# Designing a minibinder against AP-4-A phosphorylase

The target is AP-4-A phosphorylase from the Terrabacteria group.

Target sequence: MKGEIDMNCLFCNYDRSEIIAENELAFAILDRYPVNEGHTLIIPKRHFANFFEATRDEVIAIYSLMHEVKEMLDIQYEPTGYNVGINIGYDAGQTIMHLHVHLIPRYKGDVEDPRGGIRKLKDELVPYEG

Starting binder: NRPAEKFRRAIAKGYGSKEFLERLLRLALVEYRRERRRARKKKGGSGSPPLMSPREFEREARRLIRRLLRQQQQ

Every structure and binding change here comes from a model's assessment of the variant's interface, so all are computed rather than measured.

## L27V

Binder Leu27, in helix 2, packs against the target's Ile20, Leu30, Met72 and Gln76. Replacing it with valine is predicted to weaken binding, and the starting design remains the parent. The variant has no reliable docked structure. Valine is shorter and branches next to the backbone, so it probably cannot reach across this largely nonpolar patch.

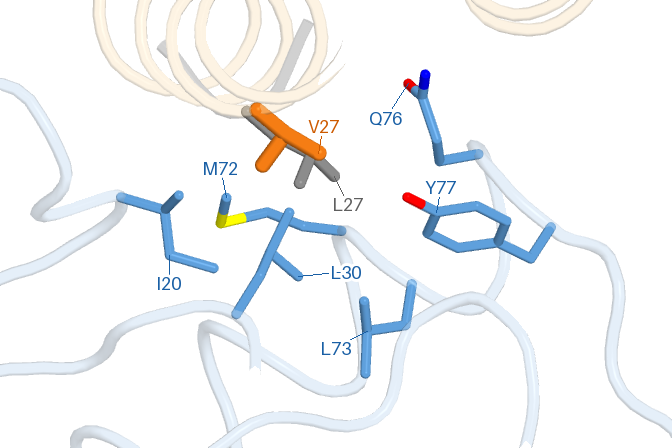
L27V near target Ile20, Leu30, Met72 and Gln76, with the old side chain gray, the new one orange and target residues blue. Only one of the repeated predictions is pictured each time, with dashes for its possible hydrogen bonds; the text goes by what most predictions agree on, which may be fewer bonds.

## N1R, P3Q and R26H

Binder Asn1, at the N-terminus, and Pro3, in helix 1, make no lasting target contact. Arg26, in helix 2, rests on target Ile19 and Ile20 and hydrogen-bonds to the Ile19 backbone. Together the changes are computed to be favorable, and this variant becomes the parent.

Arg1 stays free, Gln3 hydrogen-bonds to target Gln76, and His26 keeps the backbone bond and the Ile20 contact. Binder Lys6 and Lys13 lose their salt bridges, but Lys6 now meets target Gln76, while binder Arg9 engages target Ile75 and Glu78. Helix 1 may be better seated, though no single change can be credited.

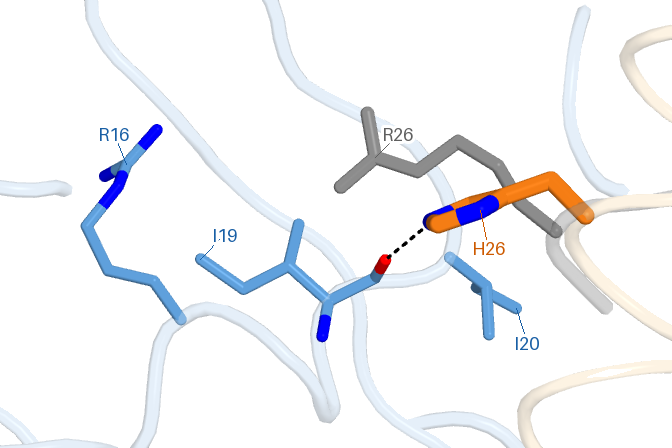
R26H beside target Arg16, Ile19 and Ile20.

## R33L

Binder Arg33, in helix 2, only grazes target Ser17. With leucine here, the design is expected to be a much weaker binder, so the parent stays. The model cannot place the variant with confidence. So light a contact does not explain so large an effect.

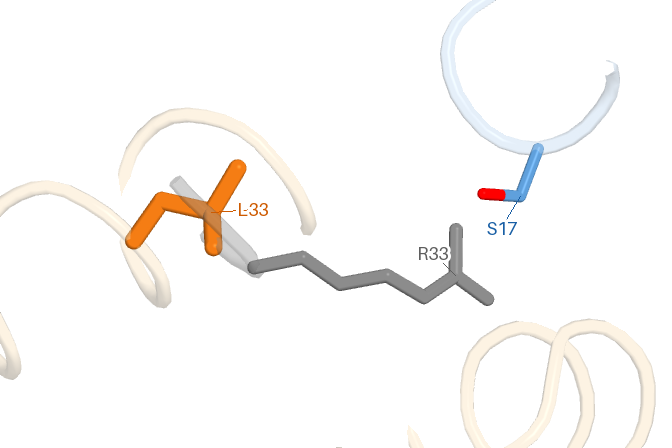
R33L near target Ser17, with the variant overlaid on the parent's pose.

## F20T

Binder Phe20, in helix 2, lies against Glu71, Met72 and Ile75 on a target helix. Threonine is predicted to weaken binding sharply and is not kept. No dependable complex emerges, plausibly because a small, polar side chain cannot cover the greasy surface beneath the ring.

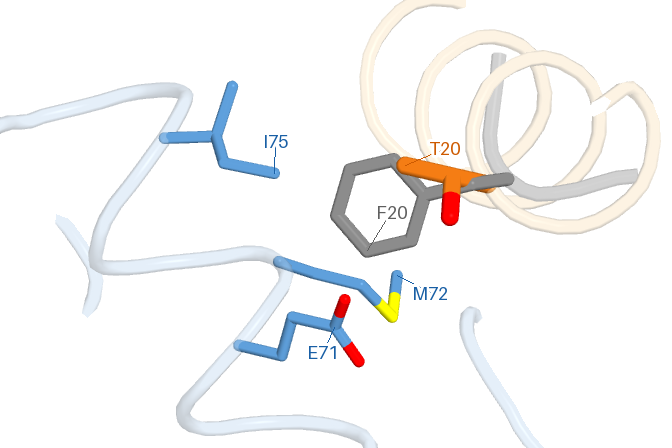
F20T beside target Glu71, Met72 and Ile75.

## R9A, A10M and V30E

In helix 1, binder Arg9 packs against target Ile75 and Glu78, hydrogen-bonding to the backbone of the first and forming a salt bridge with the second. Binder Ala10 also touches Ile75, while Val30, in helix 2, contacts target Glu18 and Ile20.

The combination is computed to be highly unfavorable and is dropped. Its binding mode is uncertain. Losing arginine's reach, adding bulk at position 10 and bringing a negative charge near target Glu18 could each contribute.

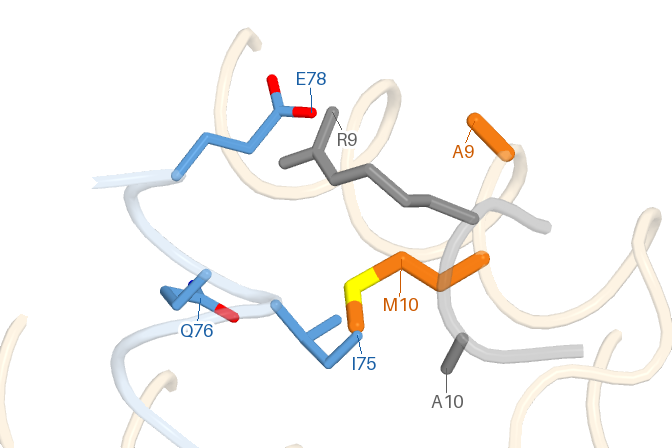
R9A and A10M near target Ile75, Gln76 and Glu78, overlaid on the parent's pose.

## R9K

This change keeps the positive charge of binder Arg9, which bridges target Ile75 and Glu78. The variant is predicted to bind more weakly, so arginine stays. Lys9 retains its packing and salt bridge with Glu78 but loses both contacts with Ile75, and binder Lys13 also leaves Ile75. Charge alone seems insufficient here, and contact with Ile75 may matter more.

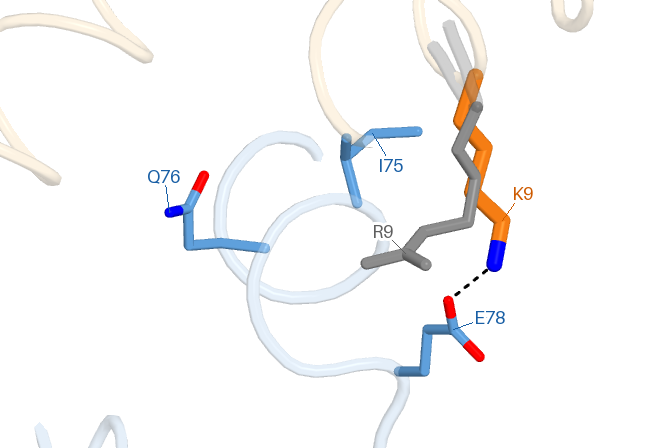
R9K beside target Ile75, Gln76 and Glu78.

## K13Q and R37H

Binder Lys13, in helix 1, leans on target Ile75, and Arg37, in helix 2, forms a salt bridge with target Glu18. The pair of changes is predicted to weaken binding greatly, leaving the parent in place. The docking is unresolved. Both replacements shorten the side chain and give up a full positive charge facing an acidic target, but their effects cannot be separated.

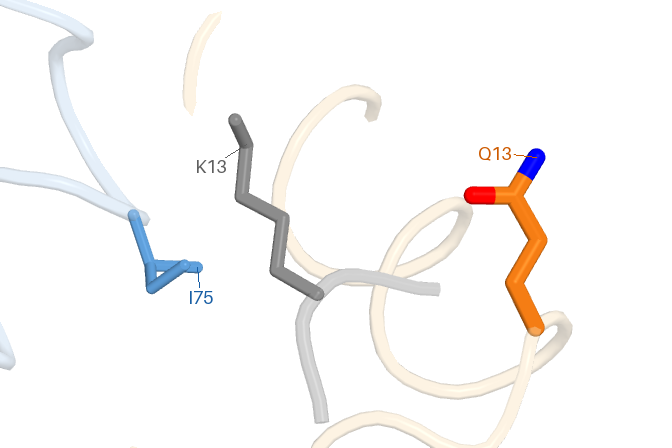
K13Q near target Ile75, overlaid on the parent's pose.

## F20M, E31F and R34Y

All three positions lie in binder helix 2. Phe20 covers target Glu71, Met72 and Ile75, while Glu31 touches target Leu30 and hydrogen-bonds to Tyr77. Arg34 packs on target Leu30, pairs with Glu18, and hydrogen-bonds to Tyr14 and the Leu30 and Asp31 backbones, though it lies near the like-charged target Arg32.

This variant is expected to be a far weaker binder and is set aside. No trustworthy arrangement is found. Removing one ring from a nonpolar patch while adding two to a polar network may disturb both regions.

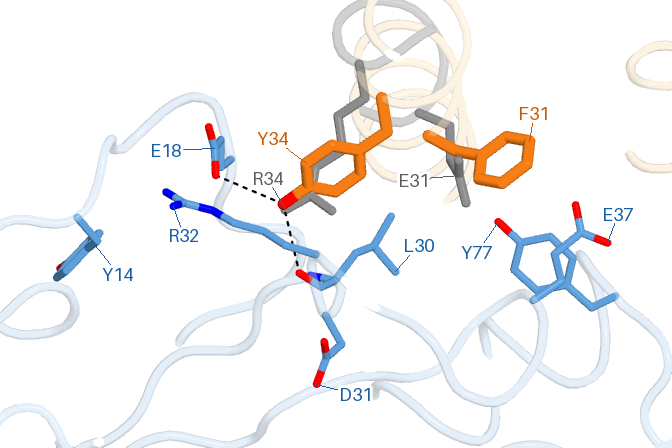
R34Y and E31F among target Tyr14, Glu18, Leu30, Asp31, Glu37 and Tyr77.

## L27M

Binder Leu27 sits among target Ile20, Leu30, Met72 and Gln76. Methionine leaves predicted binding about the same, and the parent keeps leucine. Met27 loses the Leu30 contact but holds the other three. Taken with the valine result, this suggests that the site needs nonpolar reach more than one exact shape.

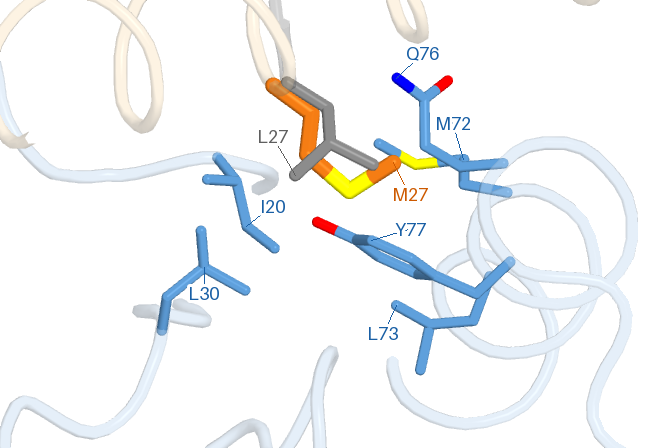
L27M among target Ile20, Leu30, Met72 and Gln76.

## R9F, F20Y and H26Y

Binder Arg9 engages target Ile75 and Glu78, Phe20 covers target Glu71, Met72 and Ile75, and His26 meets target Ile20 and the Ile19 backbone. The new set of rings is computed to be strongly unfavorable and is not carried forward. Without a credible docked structure, the cause stays open: lost hydrogen bonds, crowding and a hydroxyl buried at position 20 are all possible.

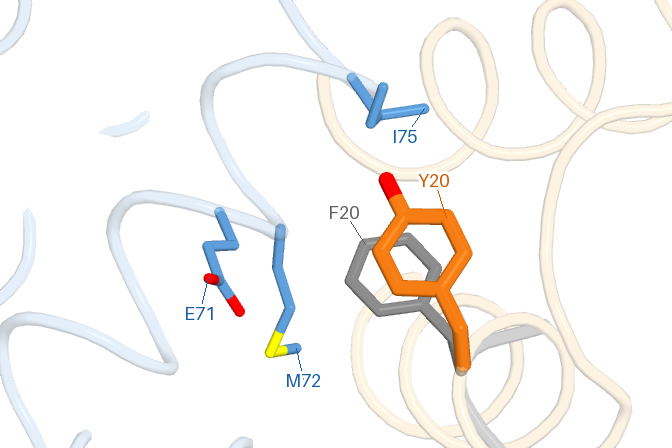
F20Y near target Glu71, Met72 and Ile75, overlaid on the parent's pose.

## A10M

Here binder Ala10, which touches target Ile75, changes alone. The variant is predicted to bind far more weakly, so alanine remains. The model settles on no clear complex. Helix 1 probably lies too close to Ile75 to admit a long side chain, and this change could by itself account for the result with R9A and V30E.

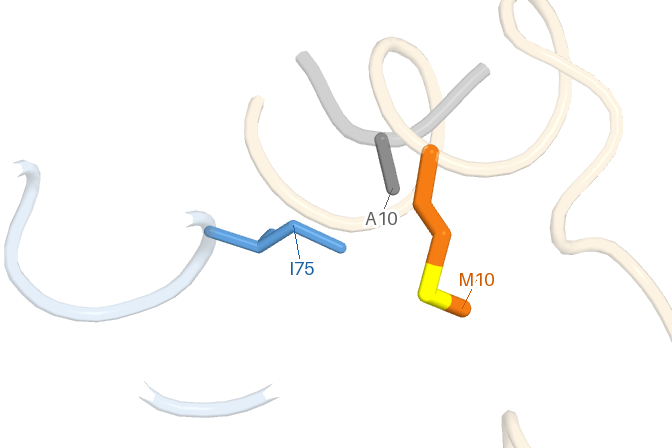
A10M beside target Ile75.

## A10F and R34V

Binder Ala10 contacts target Ile75, while Arg34 reaches target Tyr14, Glu18, Leu30 and Asp31. Changing both is predicted to weaken binding severely, and the parent is unchanged. The variant's placement is unreliable. Phenylalanine fits the idea of crowding at position 10, but valine also removes every side-chain hydrogen bond at position 34.

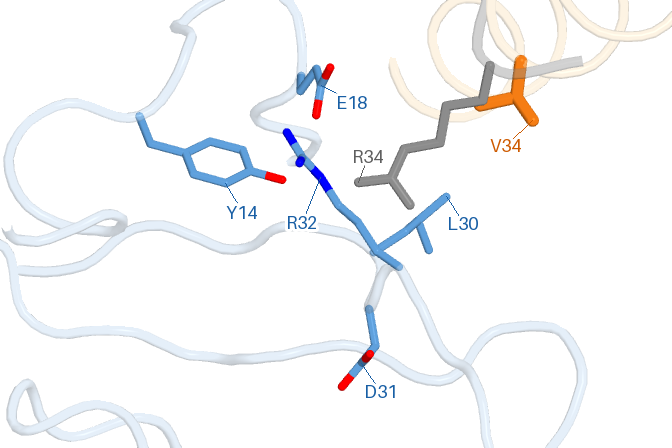
R34V near target Tyr14, Glu18, Leu30, Asp31 and Arg32.

## Q3N

Binder Gln3, in helix 1, hydrogen-bonds to target Gln76. Asparagine offers the same amide on a chain one carbon shorter. The change is computed to be very unfavorable, so glutamine stays. No convincing complex forms in the model. The shorter amide may fall short of Gln76, although one bond is a thin explanation for such a large loss.

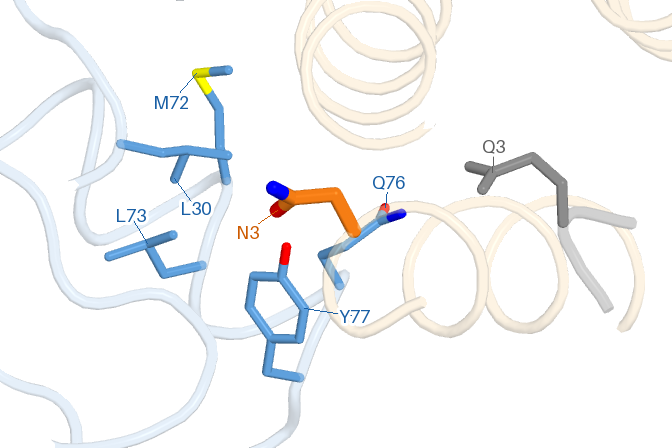
Q3N with target Gln76 and nearby Met72, Leu73 and Tyr77, overlaid on the parent's pose.

## L24A and V30I

In helix 2, binder Leu24 packs against target Met72 and Ile75, and Val30 against target Glu18 and Ile20. A much weaker binder is expected from these changes, and neither is kept. The docking is again uncertain. Alanine may leave a hole in the nonpolar core, isoleucine may crowd its neighbors, or both.

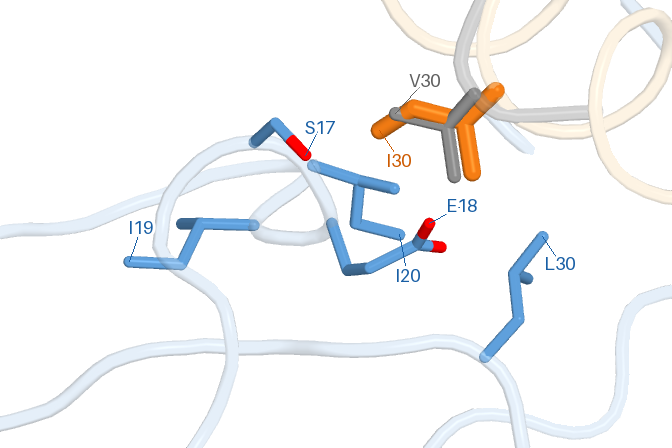
V30I near target Glu18, Ile19, Ile20 and Leu30.

## E31D and E35K

Binder Glu31 touches target Leu30 and hydrogen-bonds to Tyr77, while Glu35, a turn further along helix 2, has no steady partner. This variant is predicted to bind more tightly and becomes the parent.

Asp31 keeps both contacts, despite lying near the like-charged target Glu37, and Lys35 forms a salt bridge with Glu37. Binder Arg23 loses its contact with target Met72. The charge reversal is a plausible source of the gain, but it is not tested alone.

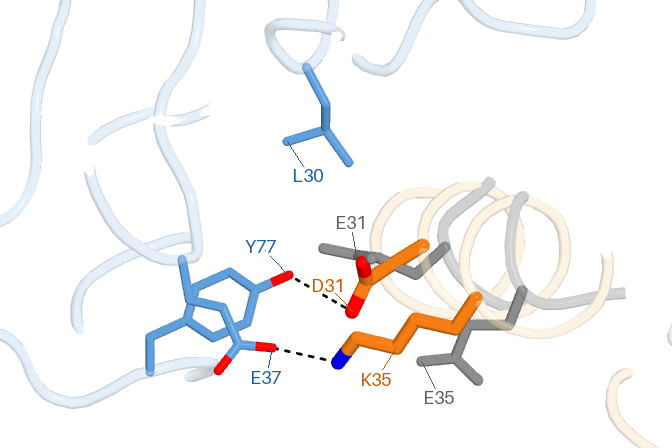
E31D and E35K near target Leu30, Glu37 and Tyr77.

## D31P, R33I and R34N

In helix 2, binder Asp31 contacts target Leu30 and Tyr77, and Arg33 hydrogen-bonds to the target Ser17 backbone. Arg34 packs on target Leu30 and bonds to the backbones of target Leu30 and Asp31. The three changes are computed to be highly unfavorable and are discarded.

Pro31 keeps only Leu30, Ile33 has no stable contact, and Asn34 merely touches target Glu18. Binder His26 picks up the Ser17 backbone, but Arg9 and Leu24 lose some packing, and the Lys35 salt bridge disappears. Lost polar contacts and a helix distorted by proline could both be responsible.

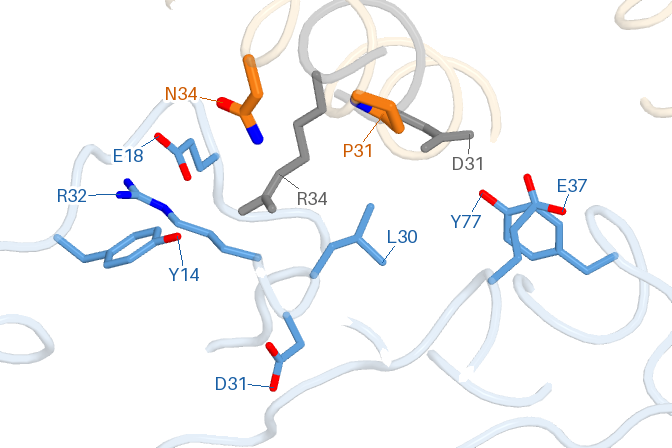
R34N and D31P among target Glu18, Leu30, Asp31, Glu37 and Tyr77.

## R34H

Binder Arg34, which holds the backbones of target Leu30 and Asp31, now changes alone. Histidine is computed to be roughly neutral, and the parent retains arginine. His34 hydrogen-bonds to target Glu18 instead, while binder Arg37 comes near the like-charged target Arg32. One polar anchor can apparently stand in for another here.

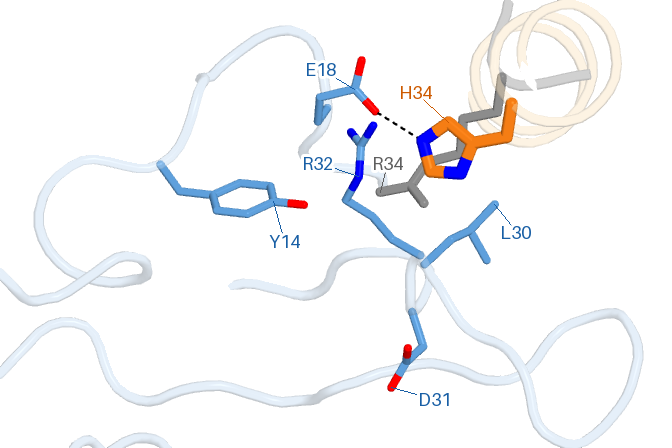
R34H near target Glu18, Leu30, Asp31 and Arg32.

## L64T

Binder Leu64 lies in helix 3 and has no persistent target contact. Threonine is predicted to strengthen binding, making this variant the parent. Thr64 makes no steady contact either, so the interface does not explain the gain. An effect on the binder's own fold is possible.

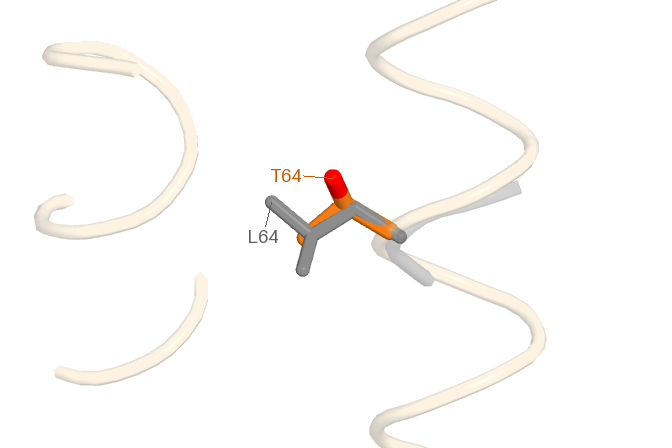
L64T, with no target residue close enough to be drawn.

## R9L, K18A and K42R

Binder Arg9 makes both packing and polar contacts with target Ile75 and Glu78, whereas Lys18 and Lys42, in helix 2, have no regular target partners. Predicted binding is essentially unchanged, so the parent stands.

Ala18 and Arg42 remain free. Leu9 gives up the polar bonds but packs against both target residues, and binder Lys6 takes over the salt bridge to Glu78. Alongside R9K, this suggests that covering Ile75 matters more than carrying a charge at position 9.

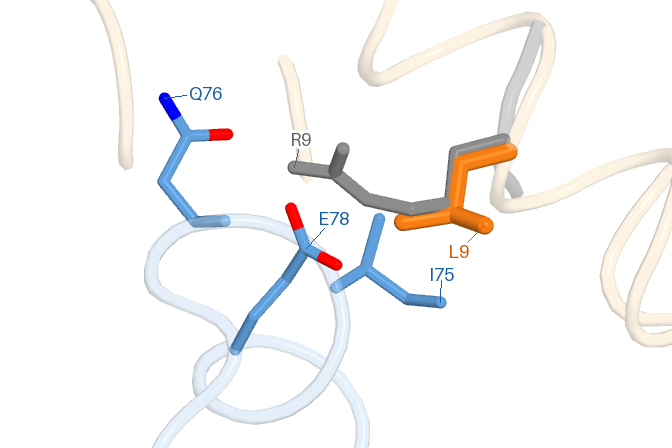
R9L beside target Ile75, Gln76 and Glu78.

## The final design

The best design carries N1R, P3Q, R26H, E31D, E35K and L64T. It has a confidently modelled interface and is expected to be a far stronger binder than the starting design.

Final sequence: RRQAEKFRRAIAKGYGSKEFLERLLHLALVDYRRKRRRARKKKGGSGSPPLMSPREFEREARRTIRRLLRQQQQ

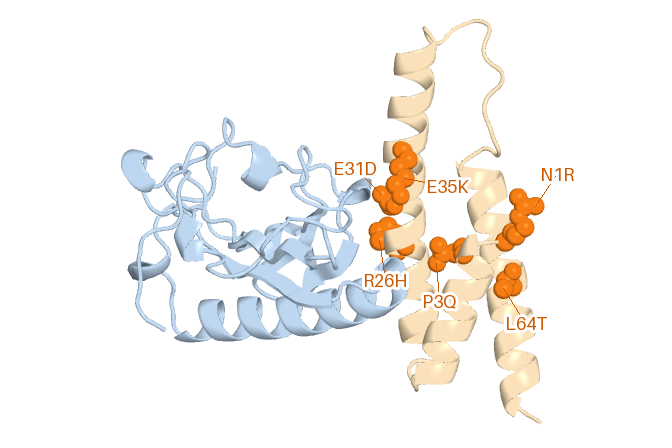
The final complex, with the target pale blue, the binder pale orange and side chains that differ from the start as orange spheres.

## What this target wants from a binder

The predictions favor a nonpolar core on binder helix 2, where Phe20, Leu24, Leu27 and Val30 cover target Ile20, Leu30, Met72 and Ile75. Position 20 appears to need a large hydrophobic side chain, and position 27 the reach of leucine or methionine. On helix 1, they favor glutamine at 3 to meet target Gln76, a side chain at 9 that packs on target Ile75, and a small residue at 10.

Around this core, the favored design places binder Arg23, Lys35 and Arg37 opposite target Glu68, Glu37 and Glu18, respectively. Binder His26 and Arg33 bond to the target backbone, Asp31 bonds to target Tyr77, and position 34 accepts arginine or histidine as a polar anchor.

The predictions argue against shortening residues 3, 20 or 27, adding bulk at 10, or substituting lysine at 9 or leucine at 33. Proline within helix 2 is also suspect, though it is seen only alongside other changes.